# Engineering a minibinder against RlfB

The target is the RlfB protein from Gammaproteobacteria.

Target sequence: MLSAPLNLTGHTEPDVFNVLYPYFYRDFVAAPTYLNGSIFVDPAAHGHRDGKEEIFWHITTREQSRKVKQGGRMQTIKLRLFDPDRSARIEWVKQIIDHHRHPDIRLFYRKESKGKKPIRMYLWAHQYDFVVIVQKLGRSDAYLVTSFYITETYKRNSYQTWYNDYVSGNRPELLNCEWF

Starting binder sequence: MADEAARELRRKLRAYLRSIDRSKRKLGPTFSSLVFRAGLSEEELRALLKEFGFSDEEIEFIVEAIEQQARLFQQ

In silico complex, binder last:
């Protein structure tokens, strides 16, 4: 159900985003995506930057950070750059949403432990190390929070734990959380 | 005309650096795009970041990350 990852070699960083955007536009803007046939996935929920939706930038780039000393205090500097693994799999985002019932997709819900964070839906193509995260806006619309490729074993283990937590049924904060 | 385009890109890069929230020290993909499009050398990038108050350690991180990014697009 997943296409081959795109070959993005031979492009400069600025050009690669112009190569990628037509895929995102086709999949989310020109032809709207509906989760479970009924929940509109709004690509513009967080607006635009440089003529493209904010979520487009989020799913094609990755943040790097480093703690540095400045004025006797530790501070964090952050830089968000093109991510080849996410970007090559940009077509997978709609494919996973459209096939959310497929056996290769582990669908689960999770609430962040910090503060009053909303419950989010996770669509985990576990054999393909790819995750799509969606958050509901209202009864019939949602937005794409992020998508990414899992490159590290500890992250894969975290997702397995979170999936198992959900399927156990022992999380009271997730009672009646399912969108469909 | 080419000289004007290069000057415009460097002006946009400086405007970007003036606009960021220094307390957060966060650079988005617009930054890297402008650096690559404007054709800044490593020496020019270091000097620019120092002018805008980035520490030597911050500059090393940024330069290292930009160089790694450039290598991703090589065959």
């Amino acid at each position: 159900m997943l296409s081959a990852p795109l070959n993005l070699t031979g492009h400069t960083e600025p050009d690669v985003f112009n190569v990628l955007y037509p895929y995102f536009y086709r999949d989310f803007v020109a032809a709207p995506t509906y989760l479970n046939g009924s929940i509109f996935v709004d690509p513009a929920a967080h607006g635009h930057r440089d003529g493209k939706e904010e979520i487009f930038w989020h799913i094609t780039t990755r943040e790097q950070s480093r703690k540095v000393k400045q004025g006797g205090r530790m501070q964090t500097i952050k830089l968000r750059l093109f991510d080849p693994d996410r970007s090559a799999r940009i077509e997978w985002v709609k494919q996973i949403i459209d096939h959310h019932r497929h056996p290769d997709i582990r669908l689960f819900y999770r609430k962040e432990s910090k503060g009053k964070k909303p419950i989010r839906m996770y669509l985990w193509a576990h054999q393909y190390d790819f995750v799509v995260i969606v958050q509901k806006l209202g009864r019939s619309d949602a937005y794409l929070v992020t998508s990414f490729y899992i490159t590290e074993t500890y992250k894969r283990n975290s997702y397995q734990t979170w999936y198992n937590d959900y399927v156990s049924g022992n999380r009271p904060e997730l009672l009646n959380c399912e969108w469909f | 005309m080419a000289d004007e385009a290069a000057r415009e890109l460097r002006r946009k890069l400086r405007a970007y650096l003036r606009s960021i929230d220094r307390s957060k020290r966060k650079l988005g993909p617009t930054f890297s795009s402008l650096v690559f499009r404007a054709g800044l050398s490593e020496e020019e990038l270091r000097a620019l970041l120092k002018e805008f108050g980035f520490s030597d350690e911050e500059i090393e991180f940024i330069v290292e990350a930009i160089e790694q990014q450039a290598r991703l697009f090589q065959q």

All structures and outcomes here are computed rather than measured, with each effect reflecting how a predictive model judges the interface.

## The binder loop and helix 4 along the target's strands

The first mutant carries K26→Y, in the binder loop leading into helix 2. The lysine forms a salt bridge with target E63 and lies against target K78. Predicted affinity is essentially unchanged, so the starting design remains the template, the best design so far and the one on which the next mutant is built. Tyrosine keeps the contact with K78 but gives up the salt bridge, and a few contacts elsewhere lapse, including a hydrogen bond from binder S32 to target E13. The charge pair appears to be dispensable, as exposed salt bridges often are.

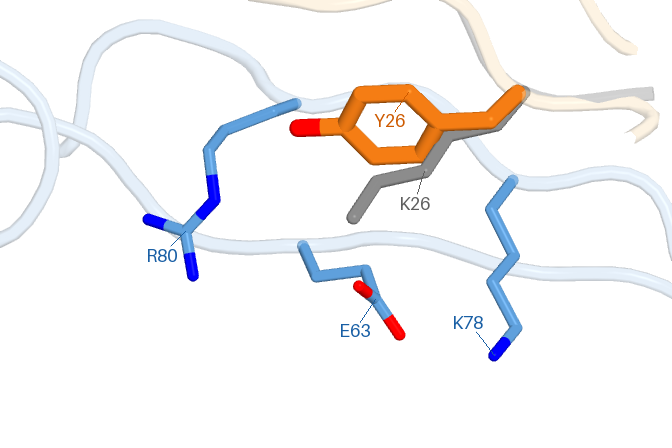
K26→Y beside target E63, K78 and R80, with the old side chain in gray, the new one in orange and target residues in blue. Each close-up shows one of several predicted models, with close polar atoms joined by dashes; a bond that most other predictions lack is treated as absent in the text.

Earlier in the same loop, R22→S and S23→K are made together. Neither original residue has a steady contact with the target. This mutant ranks higher and becomes the template. Binder S22 still makes no lasting contact, K23 only grazes target Q75, and the salt bridge from binder K26 to target E63 disappears. These contacts do not explain the gain, and neither mutation can be credited alone.

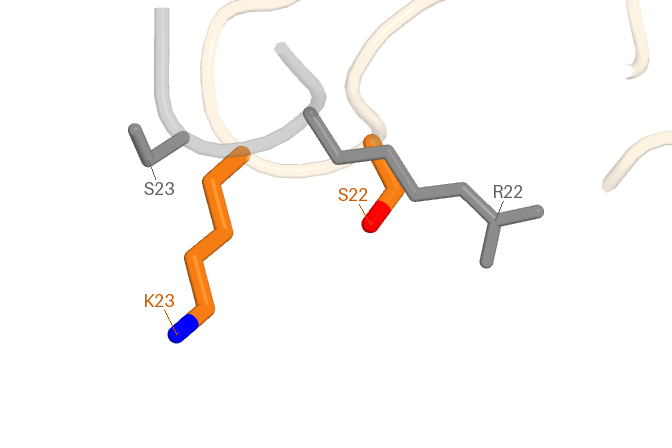
R22→S and S23→K in the binder loop, with no target residue near enough to be drawn.

In helix 4, E58→V replaces a glutamate that rests against target V68 and I77. The result is a predicted loss, and E58 stays. Valine touches the same hydrophobic residues, so the cause may lie within the binder: a side chain branched at its β-carbon is generally less comfortable in a helix than glutamate is.

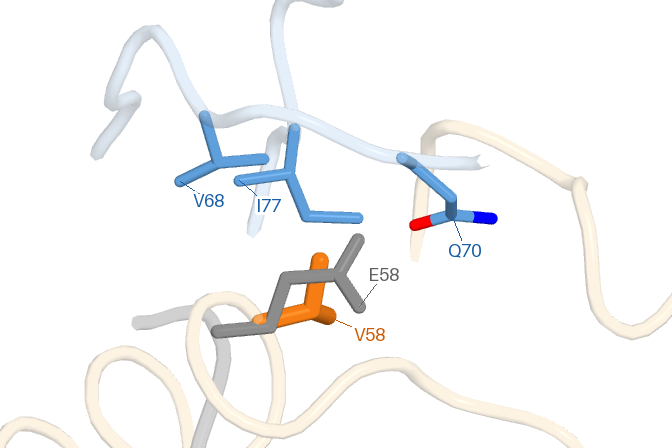
E58→V near target V68, Q70 and I77.

The next mutant combines K26→W with Q75→S at the binder's C-terminus. In the current template, K26 leans on target K78, while binder Q75 just brushes target G10. The pair comes out behind in the prediction and is dropped. Tryptophan spreads across target R49, K78 and R80, binder P29 loses its contact with R80, and S75 has no steady partner. The large ring may disturb the proline's fit, although the terminal mutation could also contribute.

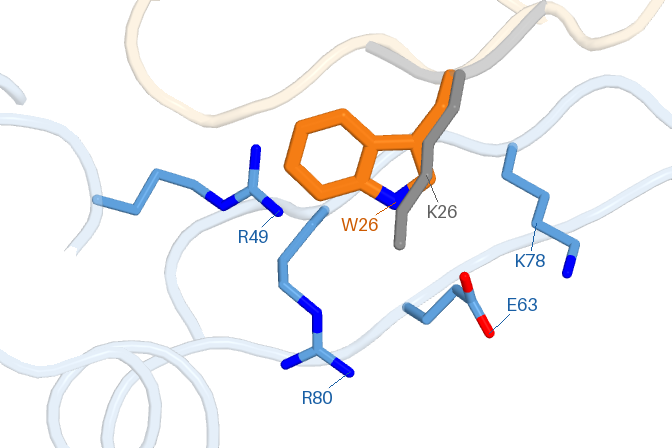
K26→W among target R49, E63, K78 and R80.

## Helix 2 and the surface around target E13

S33→T adds a methyl group to a helix 2 serine that makes only glancing contact with target E13 and P14. Predicted affinity is higher, and T33 joins S22 and K23 in the template. The threonine hydrogen-bonds to E13 and sits against P14, and the salt bridge between binder K26 and target E63 returns. Threonine probably suits this spot because it offers a hydroxyl to the carboxylate and some nonpolar surface to the neighboring proline ring.

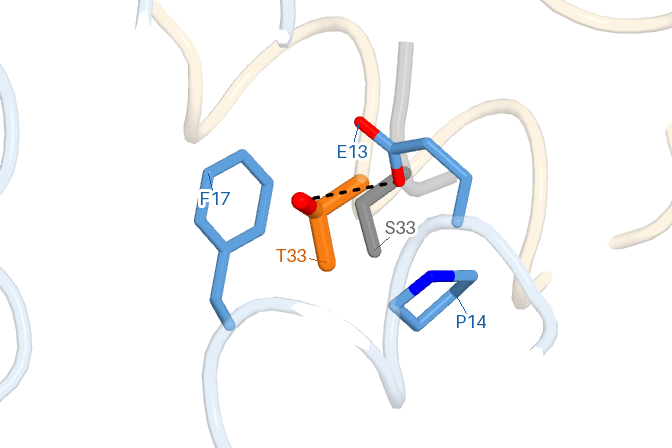
S33→T next to target E13, P14 and F17.

T30→K in helix 2 is paired with F73→H in helix 4. Binder T30 hydrogen-bonds to target D50, and F73 nestles among target T12, E13, V16 and F82. A large predicted loss follows, and neither mutation is kept. Despite its complementary charge, lysine hardly reaches D50, and the hydrogen bond is gone. Histidine keeps most of the phenylalanine's neighbors but loses V16. Helix 2 also loosens, as binder P29 leaves target W57, T33 loses its bond to target E13, and F36 leaves target P14. Either the lost hydrogen bond at position 30 or the more polar ring at position 73 could be responsible, or both.

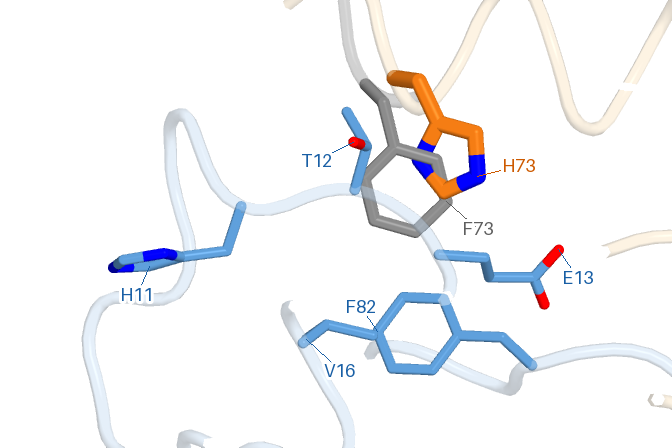
F73→H with target H11, T12, E13, V16 and F82.

S32→V and R37→K both fall in helix 2, where the serine hydrogen-bonds to target E13 and the arginine lies over target P14. The mutant ranks about level with the template, which is retained. Valine trades the hydrogen bond for contact with target L79 and L81, while lysine still covers P14. Binder A65 and Q69 also settle against target L81 and F82, respectively. New hydrophobic packing plausibly offsets the lost polar bond, though the effects of the two mutations cannot be separated.

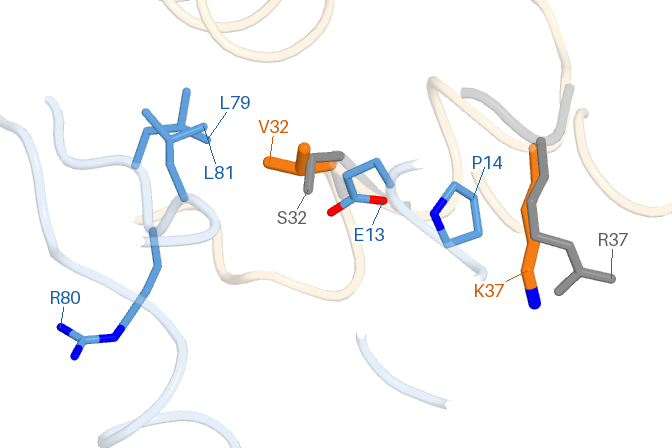
S32→V and R37→K with target E13, P14, L79, R80 and L81.

F31→V shrinks a helix 2 side chain whose ring presses against target L79. Predicted affinity is far lower, so the template keeps F31. Valine scarcely reaches L79, and binder T33 and F36 both lose their hold on target E13, with F36 now meeting target T12. The phenylalanine probably both covers the leucine and holds the helix in position for its neighbors.

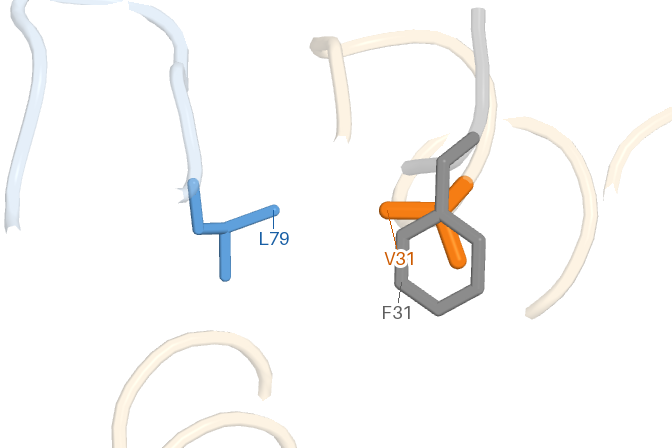
F31→V opposite target L79.

## Helix 4 and the approach to helix 2

Returning to binder position 58, E58→A trims the glutamate that contacts target V68 and I77 to a methyl group. The prediction shows no appreciable change, and the template stays as it is. Alanine touches only I77, while backbone hydrogen bonds appear from binder S22 and K23 to target Q75 and from binder G53 to target Q70. Neither the charge nor the length of glutamate seems necessary. Because alanine favors helices, this result supports the idea that branching is what counts against valine here.

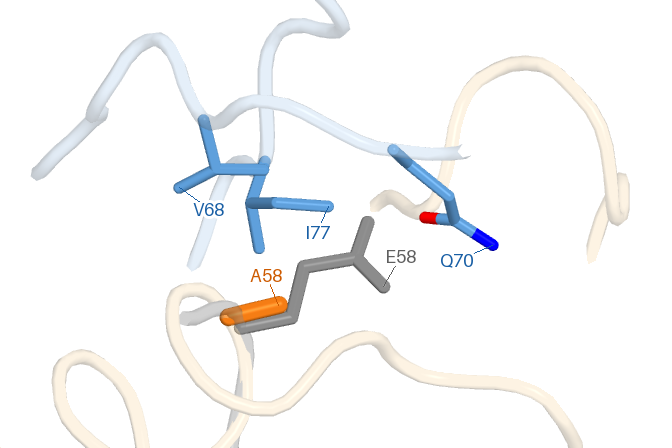
E58→A near target V68, Q70 and I77.

K26→Y is now combined with A65→N in helix 4. The lysine pairs with target E63 and contacts target K78, and the alanine sits just within reach of target Q64, L79 and L81. This mutant ranks lower and is set aside. Tyrosine lies along target K78 and R80 without the salt bridge, and asparagine presses more closely on the alanine's neighbors. Since K26→Y alone is neutral in the starting design, suspicion falls on placing a polar amide against leucines. The template has changed since that comparison, however, so the inference is tentative.

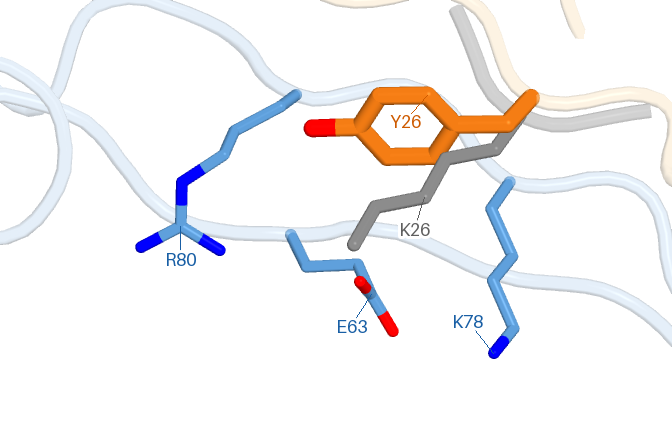
K26→Y alongside target E63, K78 and R80.

Another double mutant joins K23→P in the loop with R37→K in helix 2. Binder K23 lightly touches target Q75, and R37 rests on target P14. The combination comes out behind in the prediction, leaving the template unchanged. Both new residues make the same contacts as the old ones, so the contacts offer no explanation. R37→K is tolerated alongside S32→V, which suggests, without proving it, that proline restricts the loop unfavorably.

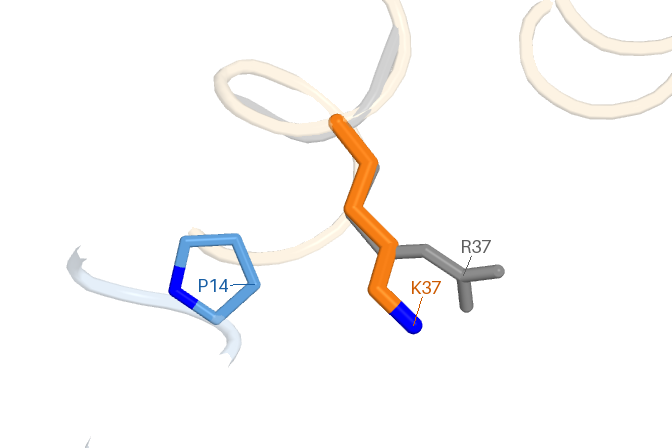
R37→K beside target P14.

D21→N removes a negative charge from a binder loop position with no steady target partner. Predicted affinity holds about even, and the mutation is not carried forward. Asparagine also stays clear of the target, so the charge here seems to matter little to the interface.

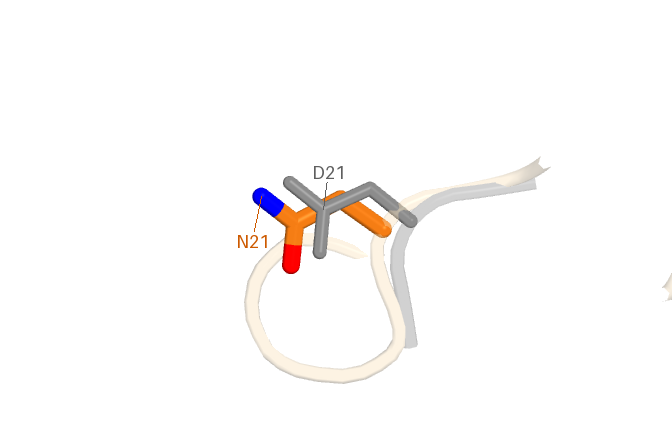
D21→N in the binder loop, with no target residue close enough to show.

Nearby, K24→T replaces a binder lysine that likewise has no lasting contact. There is neither a clear predicted gain nor a clear loss, and the template keeps K24. Threonine skims target T76, probably too lightly to make a difference.

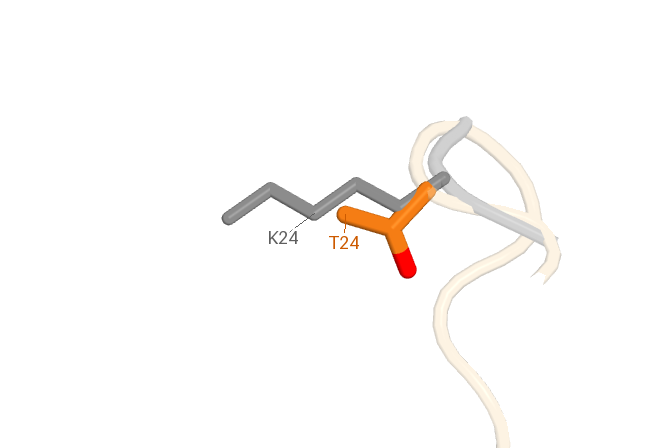
K24→T near target T76.

## Helical side chains facing the target's strands and P84

S32→N puts a larger amide in place of the helix 2 hydroxyl that bonds to target E13. The mutant ranks far lower and is discarded. Asparagine still bonds to E13 and adds a hydrogen bond to the backbone of target R80, while binder F36 and F73 pick up target T12 and H11, respectively. However, binder F31 loses target L79, P29 loses target T61, and T33 loses its bond to E13. Given that compact valine is tolerated here in a double mutant, the likely problem is that accommodating the longer amide shifts helix 2. An added hydrogen bond can cost more in surrounding packing than it contributes.

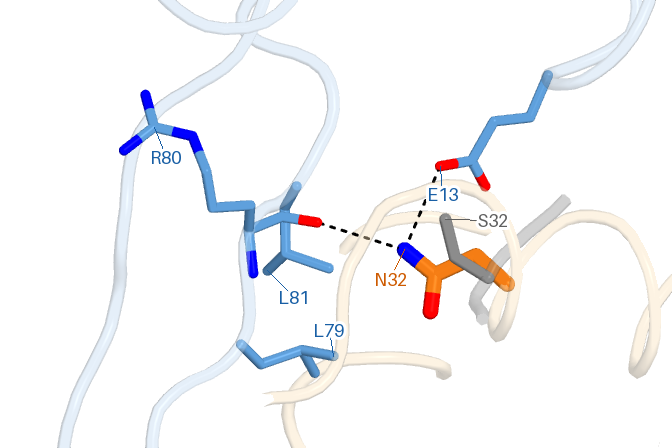
S32→N with target E13, L79, R80 and L81.

In helix 4, F61→Q replaces a ring that lies across target Q64, S65, R66, I77 and L79. The predicted loss is large, and F61 is retained. Glutamine hydrogen-bonds to R66 and touches target V68 but no longer covers I77 or L79. Binder F31 also comes away from L79, and binder E57 from V68. New hydrogen bonds from binder S55 and E58 to target Q70 do not make up the difference. This face of the strands appears to need a broad hydrophobic partner.

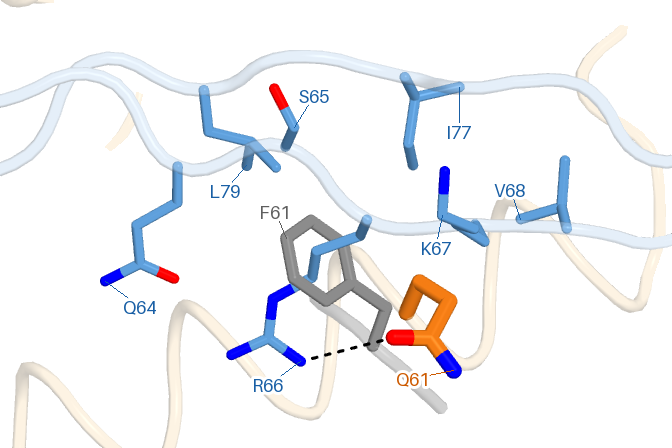
F61→Q against the target strands, including Q64, R66, V68, I77 and L79.

Farther along helix 4, L72→D introduces a carboxylate where leucine rests on target P84. This mutant falls far behind in the prediction and is not adopted. Aspartate finds no steady partner. Binder Q69 gains a hydrogen bond to target E13 and F73 reaches target H11, but T33 loses its bond to E13 and F36 parts from target P14. A short, charged side chain is probably a poor cover for the proline ring, and the disturbance seems to spread to helix 2.

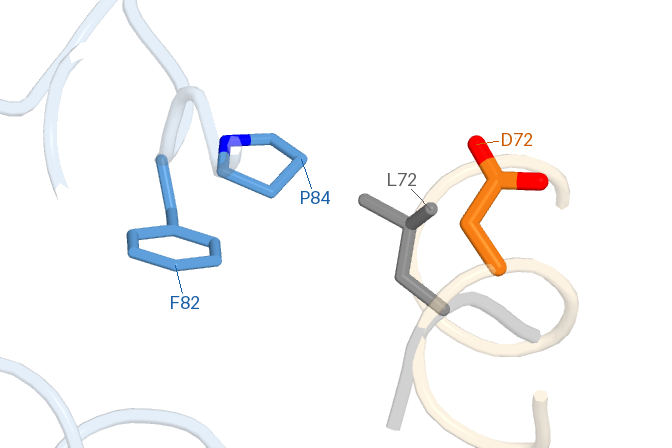
L72→D near target F82 and P84.

## The interface as a whole

The best design carries R22→S, S23→K and S33→T. It ranks far higher than the starting design, and its interface is predicted with confidence.

Final binder sequence: MADEAARELRRKLRAYLRSIDSKKRKLGPTFSTLVFRAGLSEEELRALLKEFGFSDEEIEFIVEAIEQQARLFQQ

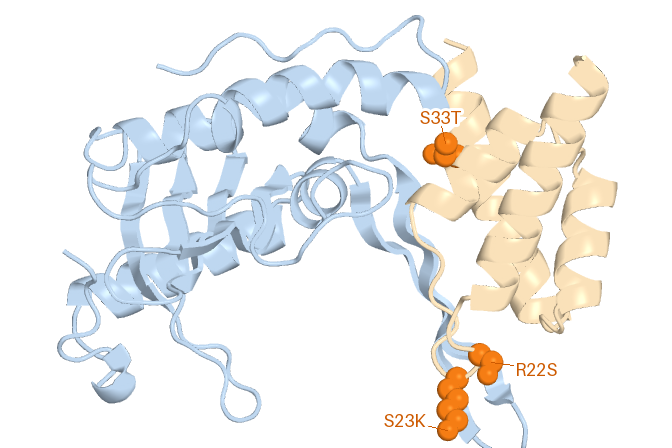
The final complex, with the target in pale blue, the binder in pale orange and the side chains changed by R22→S, S23→K and S33→T as orange spheres.

The predictions favor a binder that covers the target's hydrophobic patches with large nonpolar side chains: F31 on target L79, F61 across target I77 and L79, and L72 on target P84. The smaller or more polar replacement tried at each brings a large predicted loss. Binder T30, bonded to target D50, and F73, against target V16 and F82, are also worth keeping, although they are tested only together. Binder R25 and L27 pair through their backbones with the target strand at K78 and R80, but their side chains are untested.

Around target E13, the predictions favor compact residues, with threonine at binder position 33 to serve both E13 and P14, and serine, or possibly valine, at position 32. They also prefer the S22 and K23 combination in the loop, for reasons the contacts do not reveal. Binder positions 21, 24, 26 and 58 can each lose their charge with little predicted effect.

The predictions argue against asparagine at binder position 32 and valine at 58. Less certainly, because each is seen only in a double mutant, they also disfavor proline at 23, tryptophan at 26 and asparagine at 65.